# Swapping side chains on a minibinder for a Desulfoluna acetyltransferase

The starting design is a 63-residue minibinder that lays two helices against a RimJ/RimL family protein N-acetyltransferase from Desulfoluna.

Target sequence, possibly one domain of the protein: MDLISSRLRFRPMEEQDRRFMQRFLSDGELTRWLPVDYPCPIEQVHLHVDRRLEHWDQYGFGTFVLEELHGREPVGYCGLEHVVESPFIDLRYGLIQTVQGRGLAFEAAMRLVLYGFQGLQLPRIYGAAMPENRASVAVLTKVGMRPDKRFDCYGSNLFTASVDRATFEQAILAGVEQGT

Starting binder: PRVLPAKLEDQMVDEYIEARDELRRRGVGKEEEAKLLKKVFKKLKKKFYKMGEELEEEERKRQ

The interface centers on the target's loop from Glu85 to Phe88. The binder's first helix meets it with Met12, Val13, Tyr16 and Ile17, and the second with Lys38 and Phe41. On either side, binder Glu9 rests against target Pro123, and binder Arg20 forms a salt bridge with target Asp152.

Every structure and outcome here is computed rather than measured. Each trial changes the best design so far and is compared with it.

## Trial 1: L4E and V13E

Predicted binding after L4E and V13E remains comparable. Binder position 4, in the opening loop, makes no lasting contact either way. Glu13 trades valine's contact with target Pro87 for Phe88 and a hydrogen bond to Tyr126, and the binder repositions. Neither swap is kept.

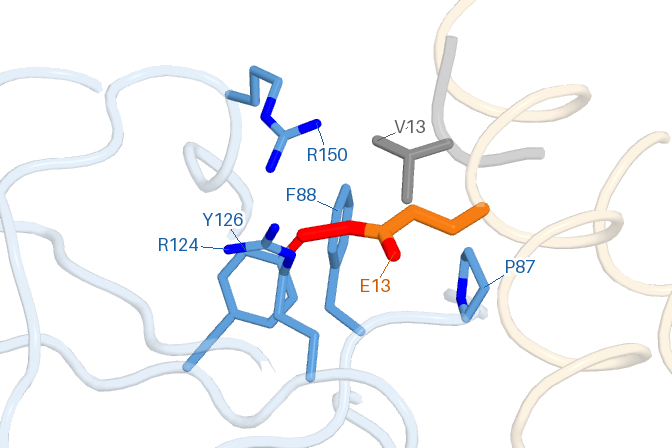
V13E near target Pro87, Phe88 and Tyr126, with the old side chain gray, the new one orange and target residues blue. Each close-up shows one of several predicted models, with close polar atoms joined by dashes; some don't hold up in repeat predictions, and the text doesn't count them.

## Trial 2: L4F and A6R

L4F and A6R together leave the modelled interaction about where it was. Two unengaged binder positions find partners: Phe4 meets target Tyr59 and His82, while Arg6 lies against Phe61, Leu120 and Leu122. Extra contacts bring no clear benefit here, so the starting design stays.

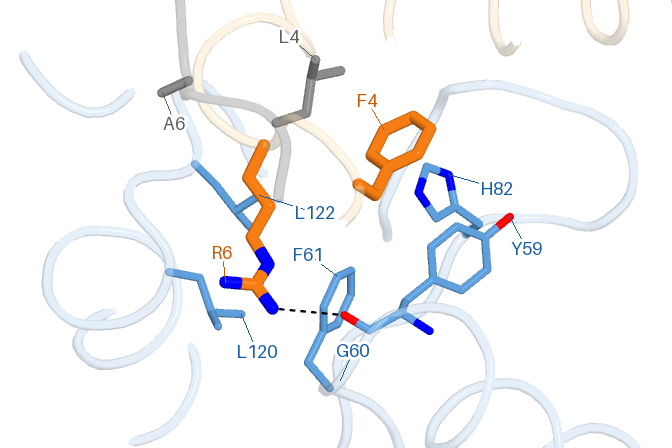
L4F and A6R near target Tyr59, Phe61, His82 and Leu120, with the old binder laid onto the new pose.

## Trial 3: L4Y and R20H

The predicted outcome of L4Y with R20H is a loss, and the binder cannot be placed reliably. Histidine is shorter than arginine and mostly neutral, so it probably cannot sustain the salt bridge to target Asp152. Tyr4 may share the blame.

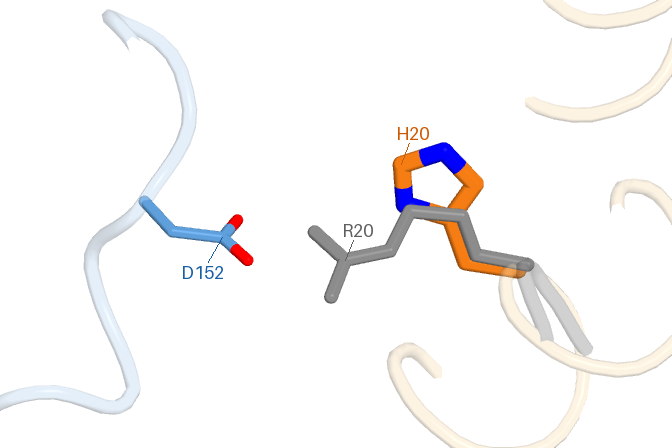
R20H beside target Asp152, with the variant laid onto the earlier pose.

## Trial 4: Y16I

In this model, Y16I leaves the binder far worse at binding, with no dependable placement. Binder Tyr16 had spanned target Ser86, Pro87 and Phe88. A flat ring stacks well against proline and phenylalanine, and isoleucine's short, branched chain probably cannot cover that surface.

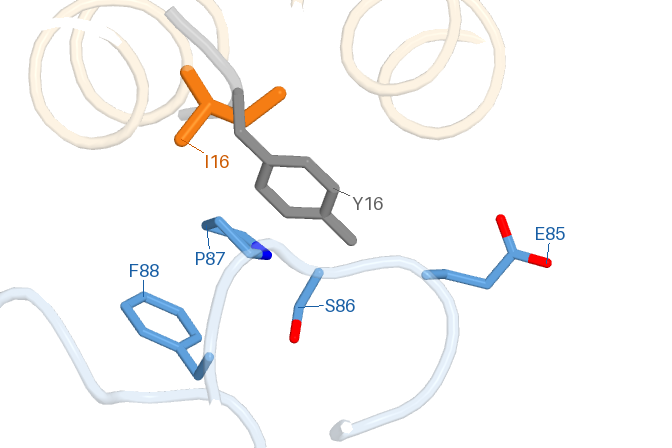
Y16I beside the target loop from Glu85 to Phe88.

## Trial 5: L4F and D10W

L4F with D10W sharply reduces predicted binding, and the docking becomes uncertain. Neither binder position held the target before, so lost contacts don't explain it. Phe4 was tolerated in trial 2, which casts suspicion on the bulky tryptophan.

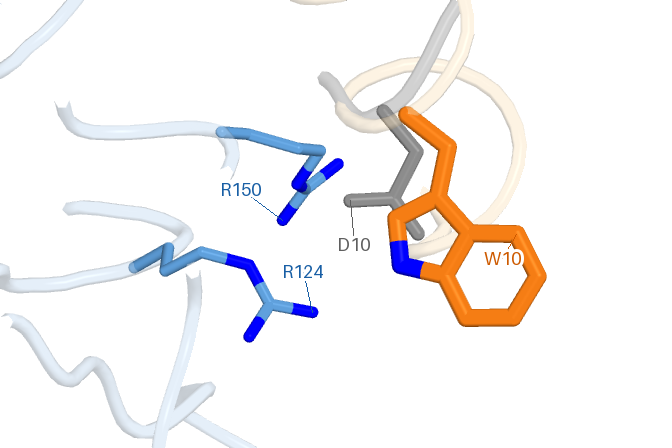
D10W near target Arg124 and Arg150, with the variant laid onto the earlier pose.

## Trial 6: E9F and Y16A

Predicted binding after E9F and Y16A deteriorates badly, leaving no trustworthy pose. Alanine removes the ring that covered the target's central loop. That could account for the loss, obscuring whatever Phe9 does near target Pro123.

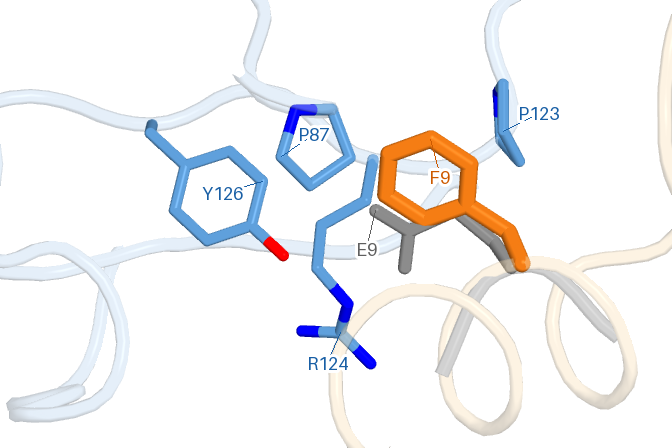
E9F near target Pro87, Pro123, Arg124 and Tyr126.

## Trial 7: D10N and F41Y

D10N and F41Y together strengthen the modelled interaction. Neutral Asn10 reaches target Pro123, where aspartate had no regular partner. Tyr41 keeps phenylalanine's contacts with target Glu85, Ser86 and Pro87 and adds a hydrogen bond to the Ser86 backbone, as its new hydroxyl allows. Although binder Arg20 loses its salt bridge to target Asp152, this becomes the best design so far.

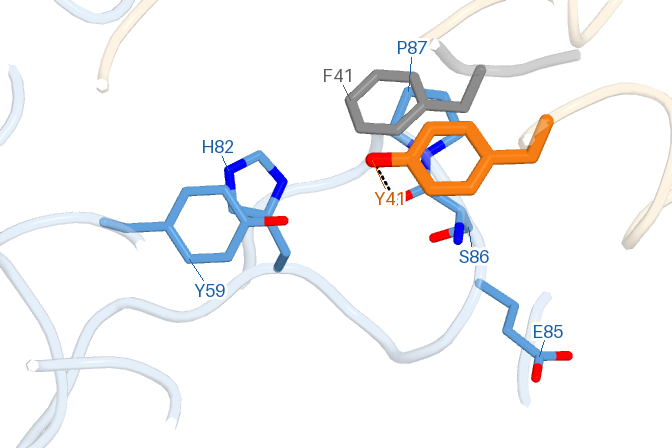
F41Y beside target Glu85, Ser86 and Pro87.

## Trial 8: A6I and E9Q

The computed outcome of A6I with E9Q is a loss. Both binder positions still touch target Pro123, as they do in the best design so far, and Gln9 even adds a hydrogen bond to the target's Pro87 backbone. The contacts don't explain the decline.

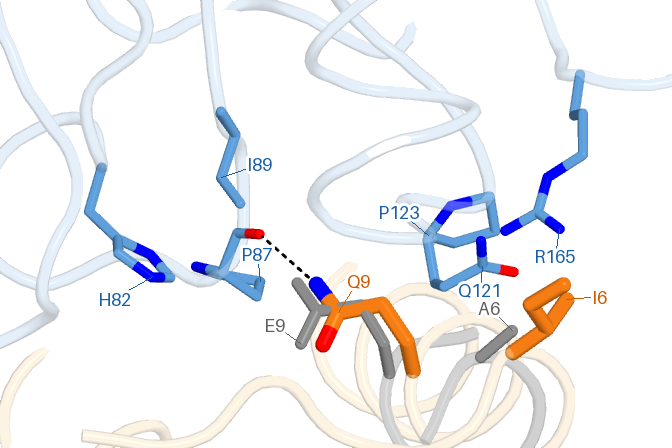
A6I and E9Q near target Pro87, Gln121 and Pro123.

## Trial 9: E9P

E9P appears to leave the binder worse at binding in this model. Pro9 only grazes target Pro123, and the binder moves. Its Arg20 regains target Asp152, but its Ala6 leaves Pro123 and its Lys45 loses a hydrogen bond to target Tyr59. Proline lacks a backbone NH and may distort the first helix.

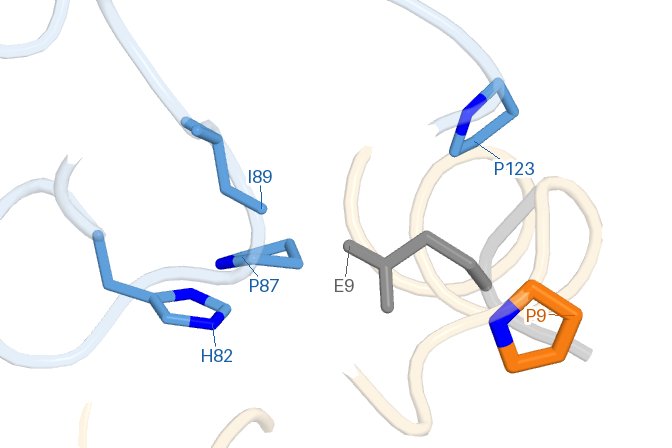
E9P near target Pro87, Ile89 and Pro123.

## Trial 10: N10Y and R20K

N10Y with R20K reduces predicted binding. Tyr10 contacts target Arg150 instead of Pro123. Lys20 loses arginine's hydrogen bond to the Arg150 backbone and only brushes target Asp152. As the binder resettles, its Glu9 pairs with target Arg124, but its Ala6 and Met12 leave target Pro123 and Pro87. Either swap could be responsible.

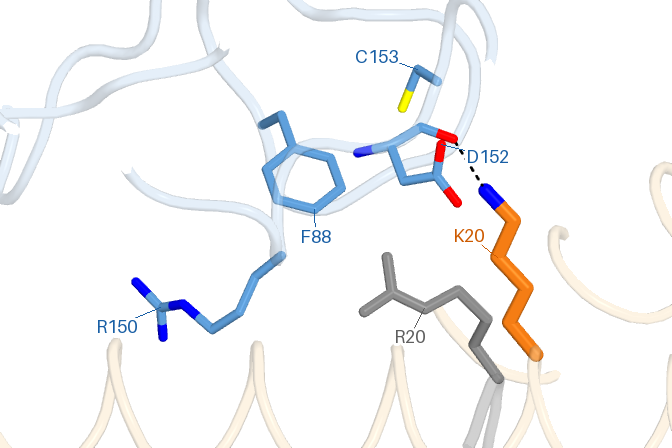
R20K near target Arg150 and Asp152.

## Trial 11: V13Q and Y16S

Modelled binding after V13Q and Y16S falls steeply, and no convincing placement emerges. Both side chains that lay over target Pro87 become polar. Serine is probably too small to stand in for the ring, though Gln13 may contribute too.

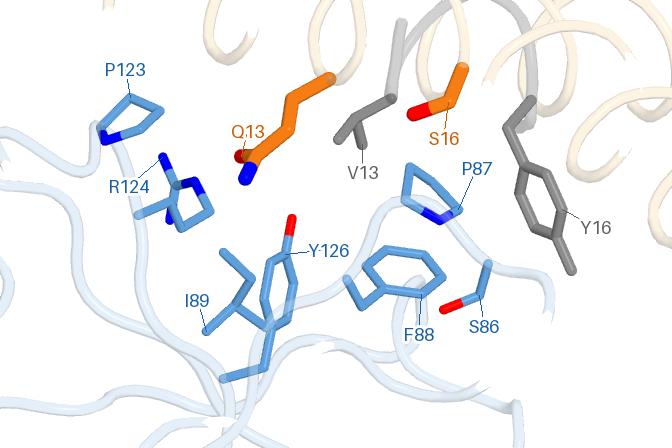
V13Q and Y16S near target Ser86, Pro87 and Phe88.

## Trial 12: N10D

N10D weakens the predicted interaction. It restores the binder's original aspartate while keeping Tyr41, showing that Asn10 matters in its own right. Both side chains touch target Pro123, so the inferred difference is charge: a carboxylate pays more to shed water against a nonpolar ring.

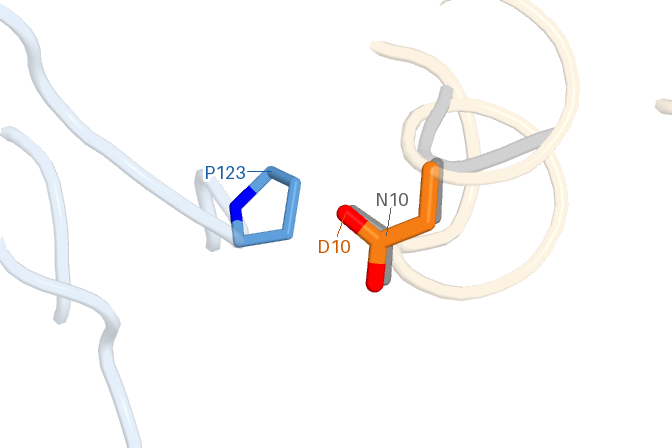
N10D beside target Pro123.

## Trial 13: A6R and I17V

The predicted outcome of A6R with I17V is little change. Arg6 leaves target Pro123 for a salt bridge with Asp164, while the smaller Val17 keeps target Arg150 but loses Phe88. In the new orientation, binder Asp14 pairs with Arg150, but binder Asn10 and Met12 lose their proline contacts. Gains and losses may cancel, and neither swap is kept.

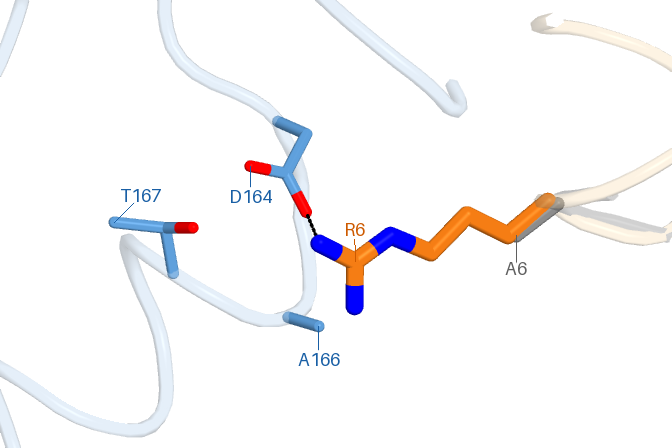
A6R near target Asp164, Ala166 and Thr167, with the old binder laid onto the new pose.

## Trial 14: A6W and Y49V

In this model, A6W with Y49V makes for poorer binding. Despite its size, Trp6 finds only alanine's partner, target Pro123. Val49, on the second helix, gives up tyrosine's faint contact with target Tyr59 and His82. Binder Val3 also leaves target Phe61, and regaining the salt bridge from binder Arg20 to target Asp152 evidently doesn't compensate.

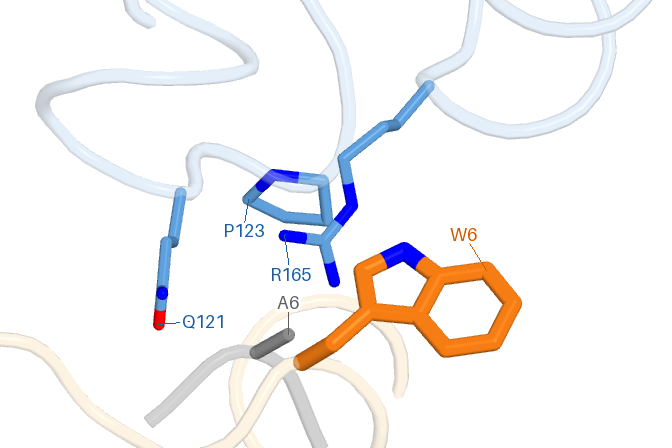
A6W near target Gln121, Pro123 and Arg165.

## Trial 15: I17V and K35R

I17V with K35R boosts predicted binding, and both are carried forward. Val17 again keeps target Arg150 and releases Phe88. Binder Val13 now touches both, and binder Asn10 leaves target Pro123 to hydrogen-bond with Arg150. Position 35, on the second helix, has no consistent target contact as lysine or arginine. The smaller valine may let the first helix settle differently, but neither swap is tested alone.

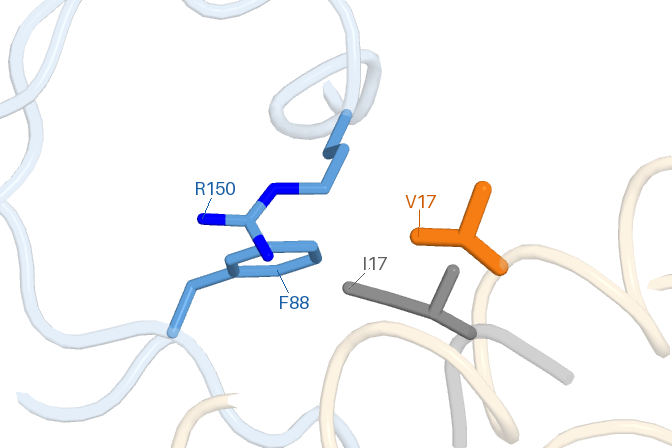
I17V beside target Phe88 and Arg150.

## Trial 16: L4V and Y41R

Predicted binding after L4V and Y41R deteriorates markedly. Val4 loses only a glancing contact with target Pro123. Arg41 still meets target Glu85 and Ser86 and keeps the backbone hydrogen bond, but no longer covers Pro87. This suggests the ring matters more than the hydrogen bond, although the swaps are not separated.

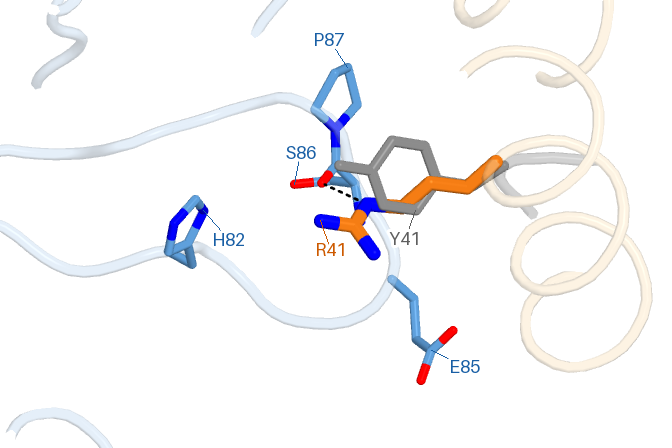
Y41R beside target Glu85, Ser86 and Pro87.

## Trial 17: E9V and Y16L

E9V and Y16L together greatly weaken the modelled interaction, and the binder's position becomes unreliable. Leucine is hydrophobic but lacks the flat face that binder Tyr16 offered the target's central loop. This echoes the other replacements at position 16, so little can be said about Val9.

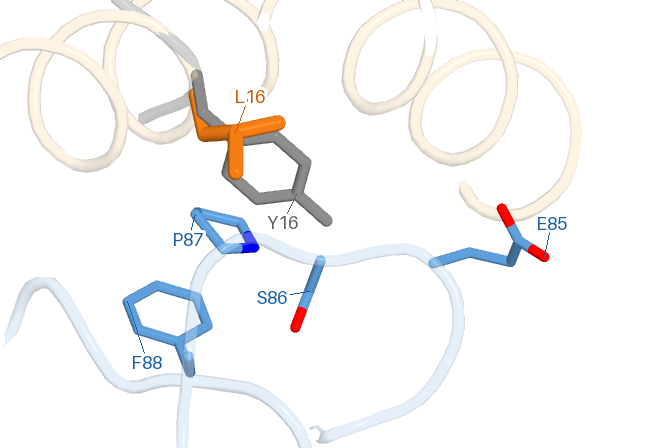
Y16L beside target Ser86, Pro87 and Phe88, with the variant laid onto the earlier pose.

## Trial 18: E9L

The predicted outcome of E9L is an improvement, and the swap is kept. Leucine retains the contact with target Pro123, replacing a charge with a nonpolar, helix-friendly side chain that plausibly suits the ring better. The binder adjusts, bringing its Pro1 against target Leu120 and its Arg2 into a backbone hydrogen bond with target Tyr59. Its Asn10 and Val13 let go of target Arg150.

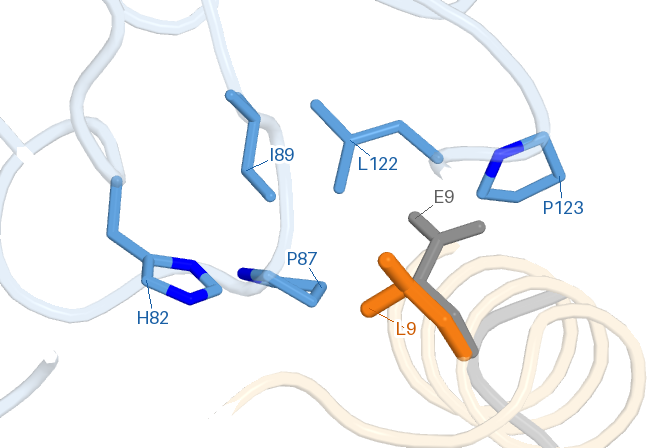
E9L near target Pro87, Leu122 and Pro123, with the old binder laid onto the new pose.

## The final design

The best design overall carries E9L, D10N, I17V, K35R and F41Y. Its interface is confidently modelled, and it is predicted to bind far better than the start.

Final binder: PRVLPAKLLNQMVDEYVEARDELRRRGVGKEEEARLLKKVYKKLKKKFYKMGEELEEEERKRQ

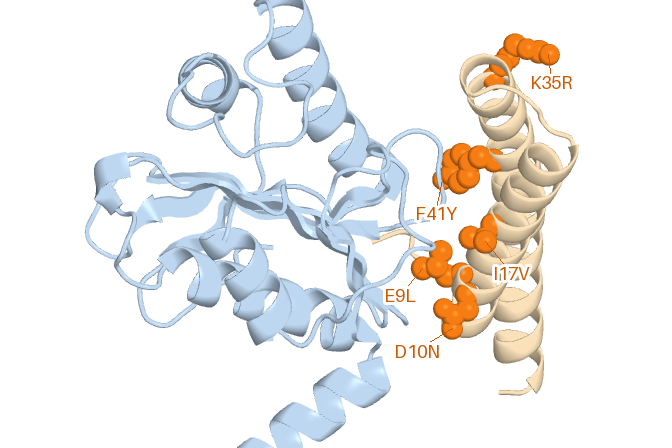
The final complex, with the target pale blue, the binder pale orange and the side chains that differ from the start as orange spheres.

## What this target wants

The predictions favor two aromatic rings on the target's Glu85 to Phe88 loop, at binder positions 16 and 41, with tyrosine in both. Binder Met12 and Val13 complete the nonpolar cover over target Pro87.

Near target Pro123, they favor uncharged side chains: leucine at binder position 9 and asparagine at 10, each better than the original acid. Enlarging binder Ala6 never comes with a net gain.

At the edges, binder Val17 rests against target Arg150 and binder Asp14 pairs with its charge, while binder Arg20 and Arg24 form salt bridges with target Asp152. The binder's first three residues lie along target Tyr59 to Phe61 and Leu120.

Above all, the predictions argue against losing the ring at binder position 16, and they also disfavor proline at 9. From paired swaps, and so less certainly, they discourage large aromatics at 10, replacing Arg20, and arginine at 41.